Scientist: The target is the transcriptional regulator YqjI from Bacillota: MAKKSFYKIEMLFLKILEKEDCYGYQLTQSIQDITNGQIKIAEGTMYPILYKLQDQGYISDRQVKVGKRQTRVYYHLEPAGKEYLSQLTHDYYQMVNYPSHAVQ

The starting nanobody, numbered sequentially along its chain, is: EVQLVESGGRLVRTGGSLRLSCAASGLIFDRGPRSWFRQAPGKEREVVADIGTYSGVTWHADFVKGRFTISRDNAKNTVYLQMNSLKPEDTAVYYCARPHTRSPFLDYHWGQGTQVTVSS

Computed backbone of the complex, before any changes:
């Protein structure tokens, strides 16, 4: 992977959810914060990724009402997702920790 | 069980300021309050602001943006709502809350509420 693509964006979502359940806005803002603004993910890009993680059993969701006709979807990291995150994290540090100039 | 206790609600004048506090008892650090809601007479309870416990990411509803600020003291497991430029429309019972993780019947754990009344 190139340095900018050394990690899958999935790793970032899962690392955030490892700390606490989050809804979409919290996820996009958290990614922006931890990447110092380098990664800005629109909701239209984020939700297909989250759906795929759900389909694979790595995360789950629940909907809660927060006002009149207002709902939030909170995401939760499942045990299988923790295992996947561990693998993603290991793969990332293998790339970073070995002397490699595969990054362009 | 989560026990959330709000405090600080009182009568204030239009344009005034007020700070609400919410503490949790019997909770581990990462399960404390994360949100403020309010319920005005005749209206449904609505979210005012929330904050991520670990990320510190804040969100404020448009109707309070620029006037209210949510904050959190993780050492005290306490969430605050600083309310400035108060308007009569802000009169409501204010509730702190945290998302309920596994109950199909409860969306949030709620406090008892604290009354804020803004007079003209």
């Amino acid at each position: 992977m190139a340095k900018k693509s050394f990690y899958k964006i999935e790793m970032l979502f899962l690392k955030i959810l490892e700390k606490e359940d989050c809804y979409g806005y919290q996820l996009t803002q958290s990614i922006q914060d931890i990447t110092n603004g380098q990664i800005k993910i629109a909701e239209g890009t984020m939700y297909p990724i989250l759906y795929k993680l759900q389909d694979q059993g790595y995360i789950s969701d629940r909907q809660v009402k927060v006002g009149k006709r207002q709902t939030r979807v909170y995401y939760h990291l499942e045990p299988a997702g923790k295992e996947y995150l561990s693998q993603l994290t290991h793969d990332y540090y293998q790339m970073v920790n070995y002397p490699s100039h595969a990054v362009q | 069980e989560v026990q959330l206790v709000e405090s600080g609600g009182r009568l204030v004048r239009t344009g005034g300021s007020l700070r609400l506090s919410c503490a949790a008892s019997g909770l581990i650090f990462d399960r404390g309050p994360r949100s403020w809601f309010r319920q005005a007479p005749g209206k449904e309870r609505e979210v005012v602001a929330d904050i991520g416990t670990y990320s510190g990411v804040t969100w404020h509803a448009d109707f309070v943006k620029g006037r209210f600020t949510i904050s959190r003291d993780n050492a005290k497991n306490t969430v605050y709502l600083q309310m400035n430029s108060l308007k009569p429309e802000d009169t409501a019972v204010y509730y702190c809350a945290r998302p309920h993780t596994r109950s199909p019947f409860l969306d949030y754990h709620w406090g008892q509420g604290t009354q804020v009344t803004v007079s003209s």

All structures and changes in binding here are computed, and none is confirmed by measurement.

Consider P to S at binder position 33, in CDR1. Does it raise, lower, or preserve binding?

Colleague: It is predicted to preserve it. The proline has no stable contact, while the serine hydrogen-bonds to target Q26. Binder R31 and S55 gain hydrogen bonds too, but binder Y108 loses its bond to target Y74, so the changes may offset each other. The starting design remains the running best.

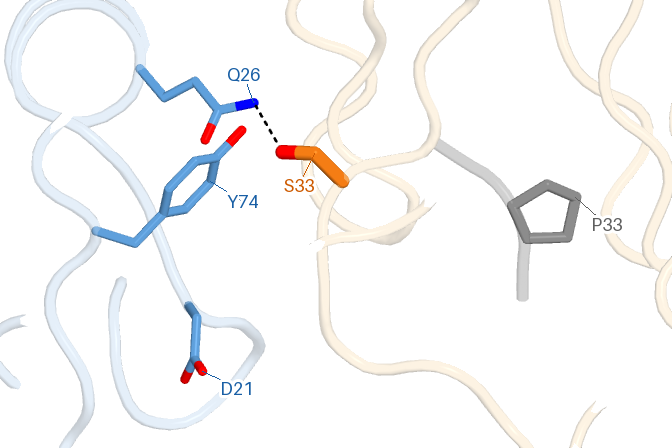
P to S at position 33 near target D21, Q26 and Y74, with the old binder laid onto the new pose (old side chain gray, new orange, target residues blue). Here and below, any dashes link polar atoms that lie close in one sampled model; the discussion ignores those that don't recur across predictions.

Scientist: Would you expect G to M at position 52, in CDR2, to help this binder engage the target?

Colleague: Yes, it is predicted to help. Glycine only grazes target E20 and Q26, whereas methionine rests against both and against C22, probably filling empty space with its flexible side chain. Binder D50 also gains a hydrogen bond to target Q26, and binder S55 and V57 reach target S30. This mutant becomes the running best.

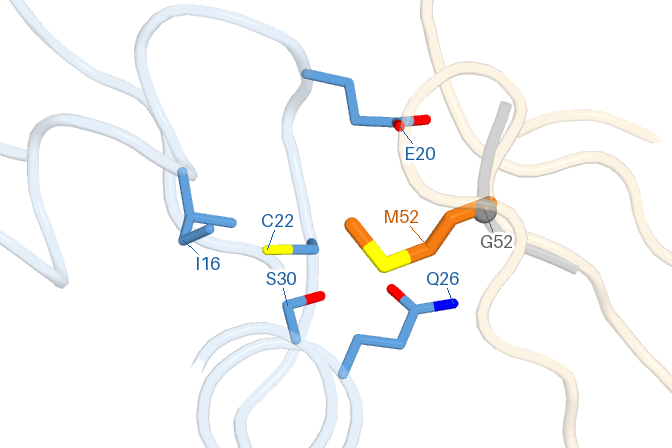
G to M at position 52, with target I16, E20, C22, Q26 and S30.

Scientist: Does H to S at position 100, in CDR3, reduce the binder's affinity?

Colleague: No, predicted affinity seems steady. Either residue hydrogen-bonds to target R62 through its own backbone, which may be why the side chain matters little. The running best keeps histidine.

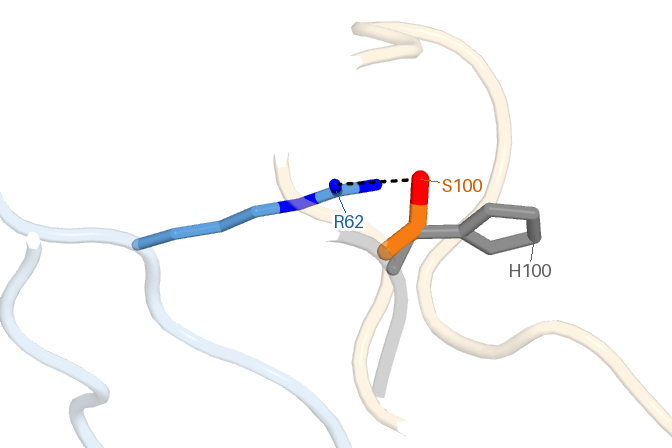
H to S at position 100, beside target R62.

Scientist: Consider D to W at position 107, also in CDR3. Does binding rise, fall, or hold?

Colleague: It is predicted to fall. Aspartate lies against target V64. Tryptophan keeps that contact and adds target Q63, while binder P33 meets target E20. These added contacts don't explain the decline, and the substitution is dropped.

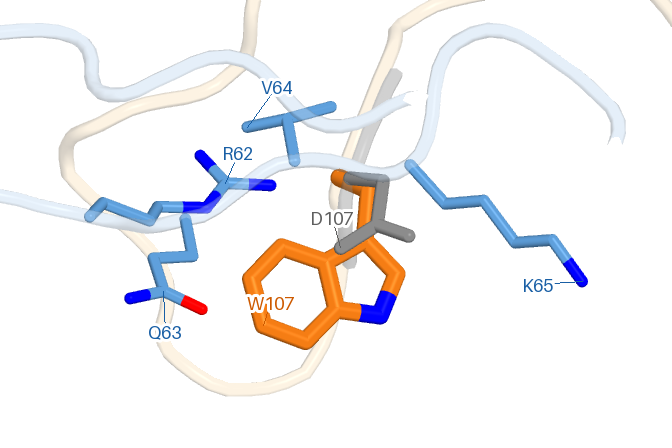
D to W at position 107, with target R62, Q63, V64 and K65.

Scientist: Would you expect D to T at position 50, in CDR2, to help engagement?

Colleague: No, it is expected to hinder it severely. The aspartate forms a salt bridge with target R72 and hydrogen-bonds to target Y23 and Q26. Neutral threonine cannot supply that charge pairing, a plausible cause, though the mutant cannot be placed reliably on the target. Aspartate stays.

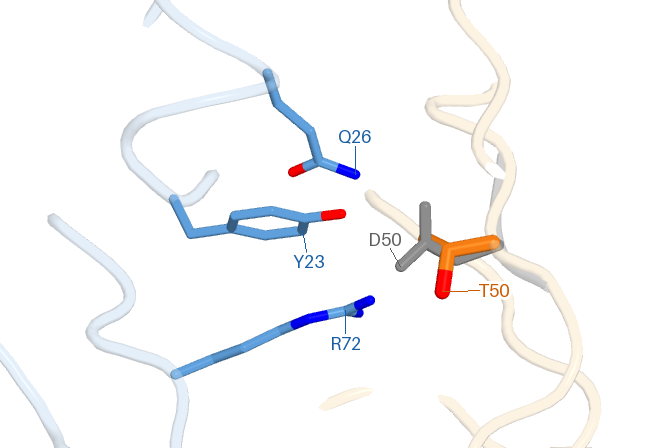
D to T at position 50, laid onto the earlier design's pose, with target Y23, Q26 and R72.

Scientist: Does W to G at position 59 in CDR2, together with T to I at position 101 in CDR3, reduce affinity?

Colleague: Yes, predicted affinity drops sharply. The tryptophan lies against target Y25 and R72, while the threonine only brushes target D21 and R62. The mutant's placement is too uncertain to read contacts from. Losing the broad aromatic ring is a likely cost, but neither substitution is tested alone, and neither is kept.

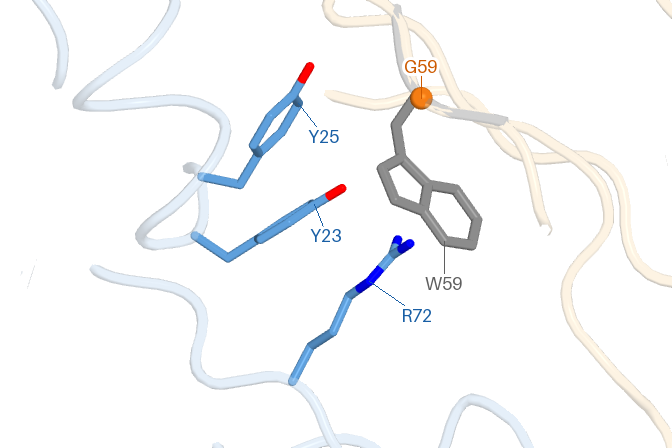
W to G at position 59, laid onto the earlier design's pose, with target Y23, Y25 and R72.

Scientist: Consider T to G at position 53 in CDR2, with D to Y at position 107. Does the pair raise, lower, or preserve binding?

Colleague: It raises predicted binding. Glycine keeps threonine's backbone hydrogen bond to target E20, while tyrosine gives up aspartate's contact with target V64 and finds no lasting partner. Binder L106 now settles against target R62 and V64, and binder P33 against target E20, although binder D50 and P99 lose some contacts. The loops may fit better overall, but neither substitution can be credited alone. Both enter the running best.

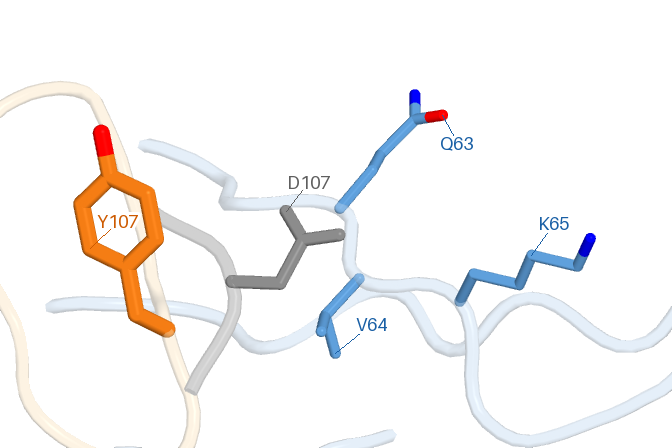
D to Y at position 107, with target Q63, V64 and K65.

Scientist: Would you expect P to R at position 33 to help the binder?

Colleague: No, the prediction is much poorer engagement. Proline rests on target E20. Arginine hydrogen-bonds with target E20 and D21 and touches Y74, but binder V57, T101 and L106 lose their respective contacts with target S30, D21 and Y74. The long, charged side chain may disturb the surrounding fit. Proline stays.

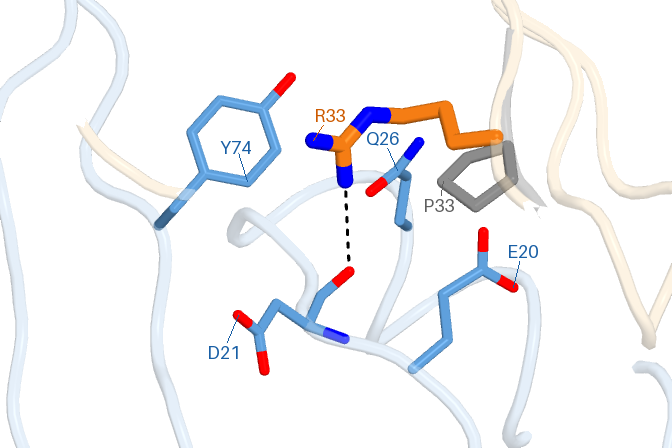
P to R at position 33, with target E20, D21, Q26 and Y74.

Scientist: Does Y to I at position 108, in CDR3, reduce affinity?

Colleague: Yes, computed affinity seems to decrease. Tyrosine covers target V64 and V66 and hydrogen-bonds to target Y74. Isoleucine holds no consistent contact, and binder P33, T101 and L106 lose contacts as well. Being hydrophobic is apparently not enough without the ring's reach or its hydroxyl, so tyrosine is retained.

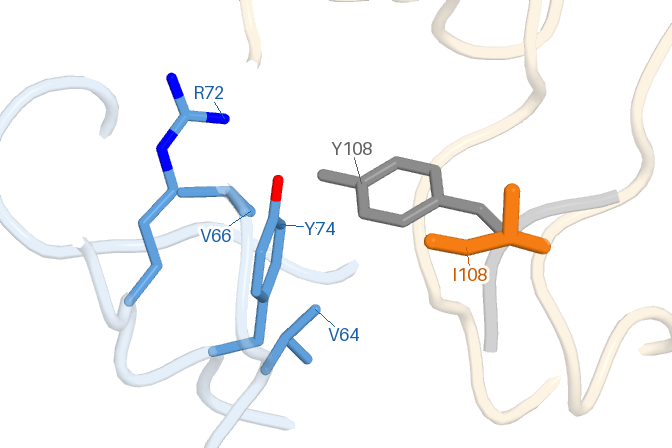
Y to I at position 108, with target V64, V66, R72 and Y74.

Scientist: Consider T to H at position 101. What happens to binding?

Colleague: Predicted binding is preserved. In the running best, threonine hydrogen-bonds to target D21. Histidine instead touches and hydrogen-bonds to target R62 and H76, while binder V57 leaves target S30. It looks like an even trade, and threonine stays.

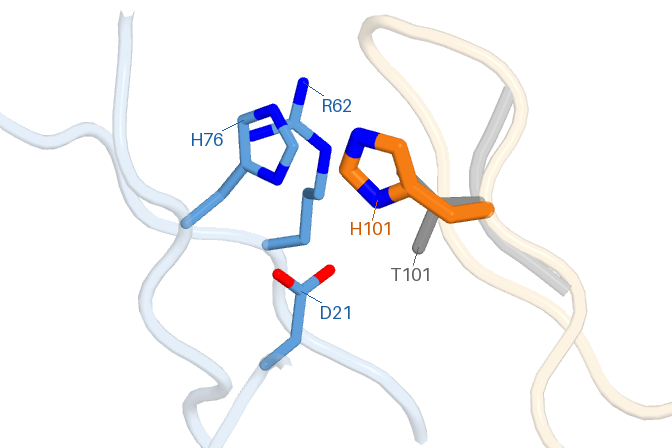
T to H at position 101, with target D21, R62 and H76.

Scientist: Would you expect S to T at position 55, in CDR2, to help engagement?

Colleague: Yes, by the prediction it should help. Serine hydrogen-bonds to target S30, and threonine keeps that bond while also nestling against the same residue. Its extra methyl group probably tightens the fit without sacrificing the hydroxyl. This mutant is now the running best.

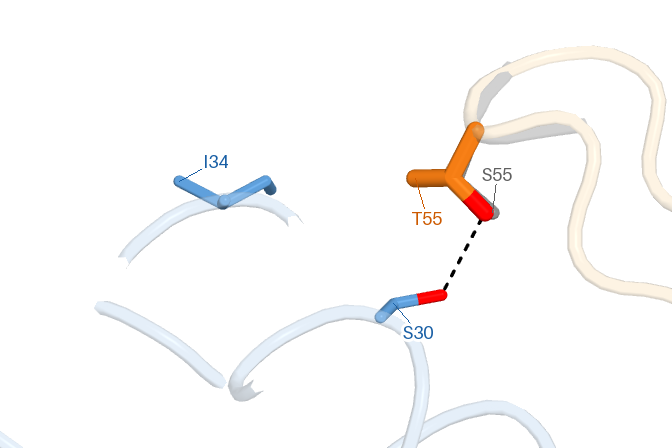
S to T at position 55, with target S30 and I34.

Scientist: Does V to L at position 57, with T to S at position 58, both in CDR2, reduce affinity?

Colleague: Yes, modelled affinity decreases. Valine sits against target Q29 and S30, whereas the longer leucine meets Y25, Q26 and Q29. Binder position 58 only skims target Y25 either way, and binder M52 loses target C22. The loop's packing may be disturbed, though the two effects can't be separated. Both substitutions are discarded.

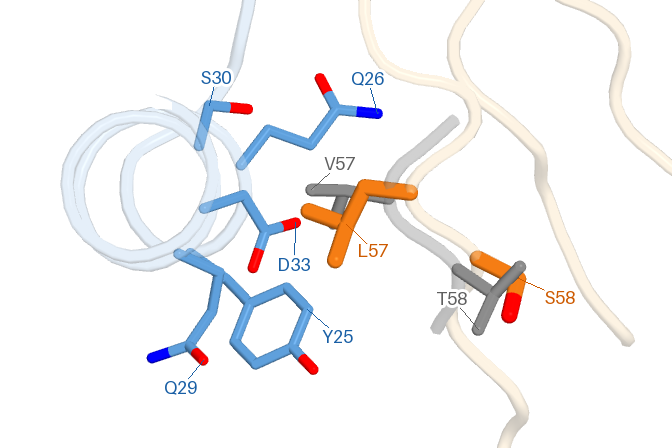
V to L at position 57 and T to S at position 58, with target Y25, Q26, Q29, S30 and D33.

Scientist: Consider P to S at position 33 again, on the present running best. Does it raise, lower, or preserve binding?

Colleague: Again it is predicted to preserve it. Proline's packing against target E20 gives way to hydrogen bonds from serine's backbone and hydroxyl, and binder M52 parts from target C22. A small polar residue seems to serve about equally well, and proline remains.

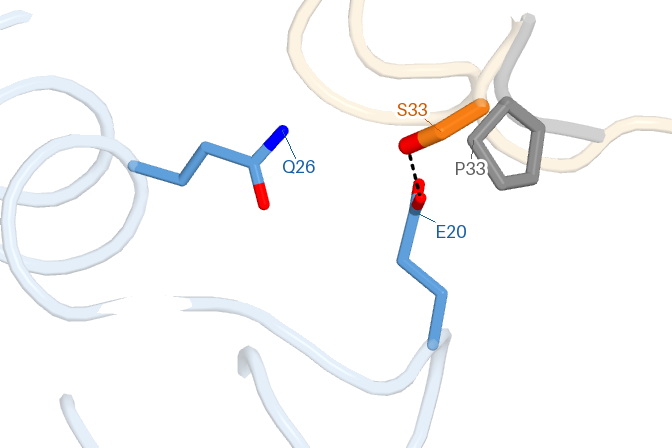
P to S at position 33, with target E20 and Q26.

Scientist: Would you expect L to V at position 106, in CDR3, to help?

Colleague: No, predicted engagement seems unaffected. Both side chains lie against target R62, V64 and Y74, and binder T101 gains contact with target Y74. The shorter branched residue apparently covers this patch adequately. The running best keeps leucine.

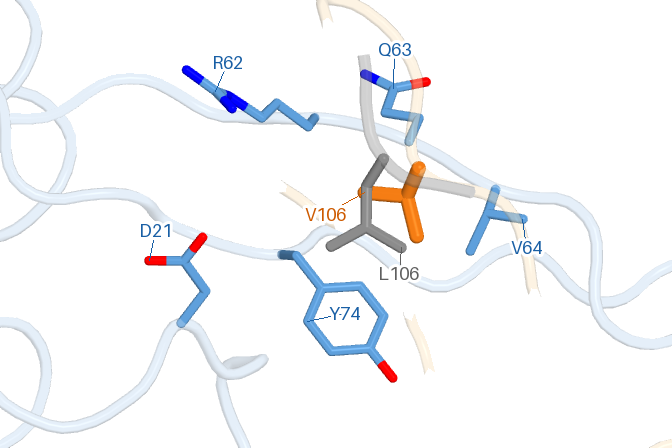
L to V at position 106, with target D21, R62, Q63, V64 and Y74.

Scientist: Does P to K at position 33 reduce affinity?

Colleague: Yes, predicted affinity falls steeply. Proline's contact with target E20 disappears, lysine finds no stable partner, and the binder shifts on the target. As with arginine, a long positive side chain seems to fit badly here despite the acidic target residues nearby. Lysine is not carried forward.

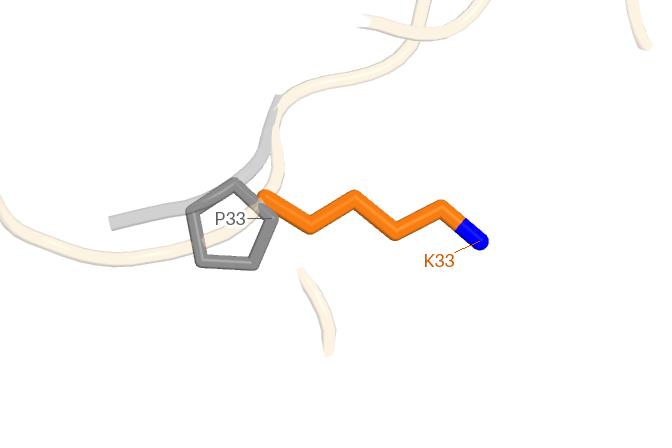
P to K at position 33, with the old binder laid onto the new pose and no target residue close enough to draw.

Scientist: Consider Y to T at position 54 in CDR2, with Y to E at position 108. Does binding rise, fall, or hold?

Colleague: It is computed to fall. At position 54, threonine keeps tyrosine's contacts with target K19 and E20 and adds a hydrogen bond to E20, but loses I16. Glutamate at 108 loses target V64, V66 and Y74, though binder R102 and Y107 pick up target H76 and V66, respectively. A charge probably suits the valine patch poorly, and the decline echoes isoleucine at 108, but position 54 may contribute. Neither substitution is kept.

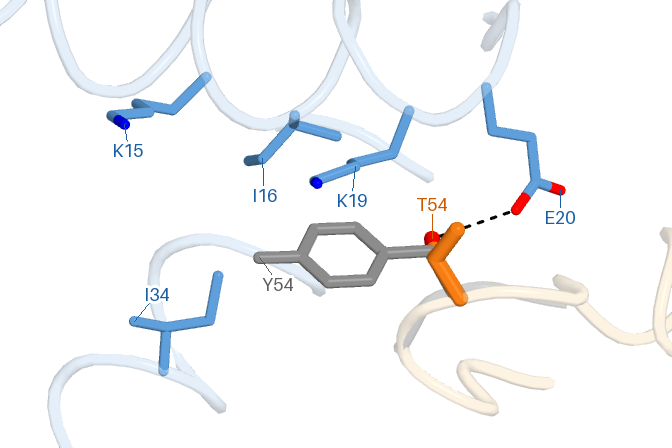
Y to T at position 54, with target K15, I16, K19, E20 and I34.

Scientist: Which design is best overall?

Colleague: The one combining G to M at position 52, T to G at position 53, S to T at position 55 and D to Y at position 107. It is predicted to bind far better than the start, with a confidently modelled interface.

Its sequence is: EVQLVESGGRLVRTGGSLRLSCAASGLIFDRGPRSWFRQAPGKEREVVADIMGYTGVTWHADFVKGRFTISRDNAKNTVYLQMNSLKPEDTAVYYCARPHTRSPFLYYHWGQGTQVTVSS

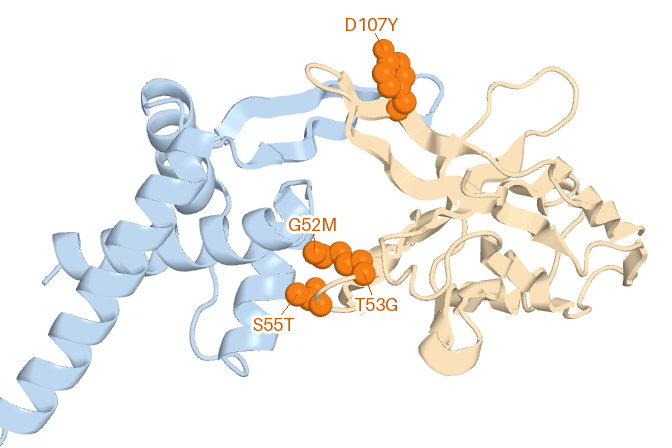
The final complex, with the target pale blue, the binder pale orange and the side chains that differ from the start as orange spheres.

Scientist: So what does this target want from a binder?

Colleague: In CDR2, the predictions favor an aspartate at 50 for target R72 and Y23, a methionine at 52 to fill the space by target E20, C22 and Q26, and a threonine at 55 for target S30. Paired substitutions suggest, less firmly, keeping aromatic rings at 54 and 59 and a compact valine at 57. Glycine at 53 and tyrosine at 107 are supported only as a pair.

In CDR3, they favor tyrosine at 108 for target V64, V66 and Y74, with leucine or valine at 106. Position 100 tolerates serine, and 101 histidine. In the framework, binder F37 and V47 meet target V66 and binder E44 pairs with target K65, though no mutant probes them.

Position 33 does best with something small, either proline or serine. The predictions argue against arginine or lysine there, tryptophan at 107, and giving up the negative charge at 50 or the tyrosine at 108.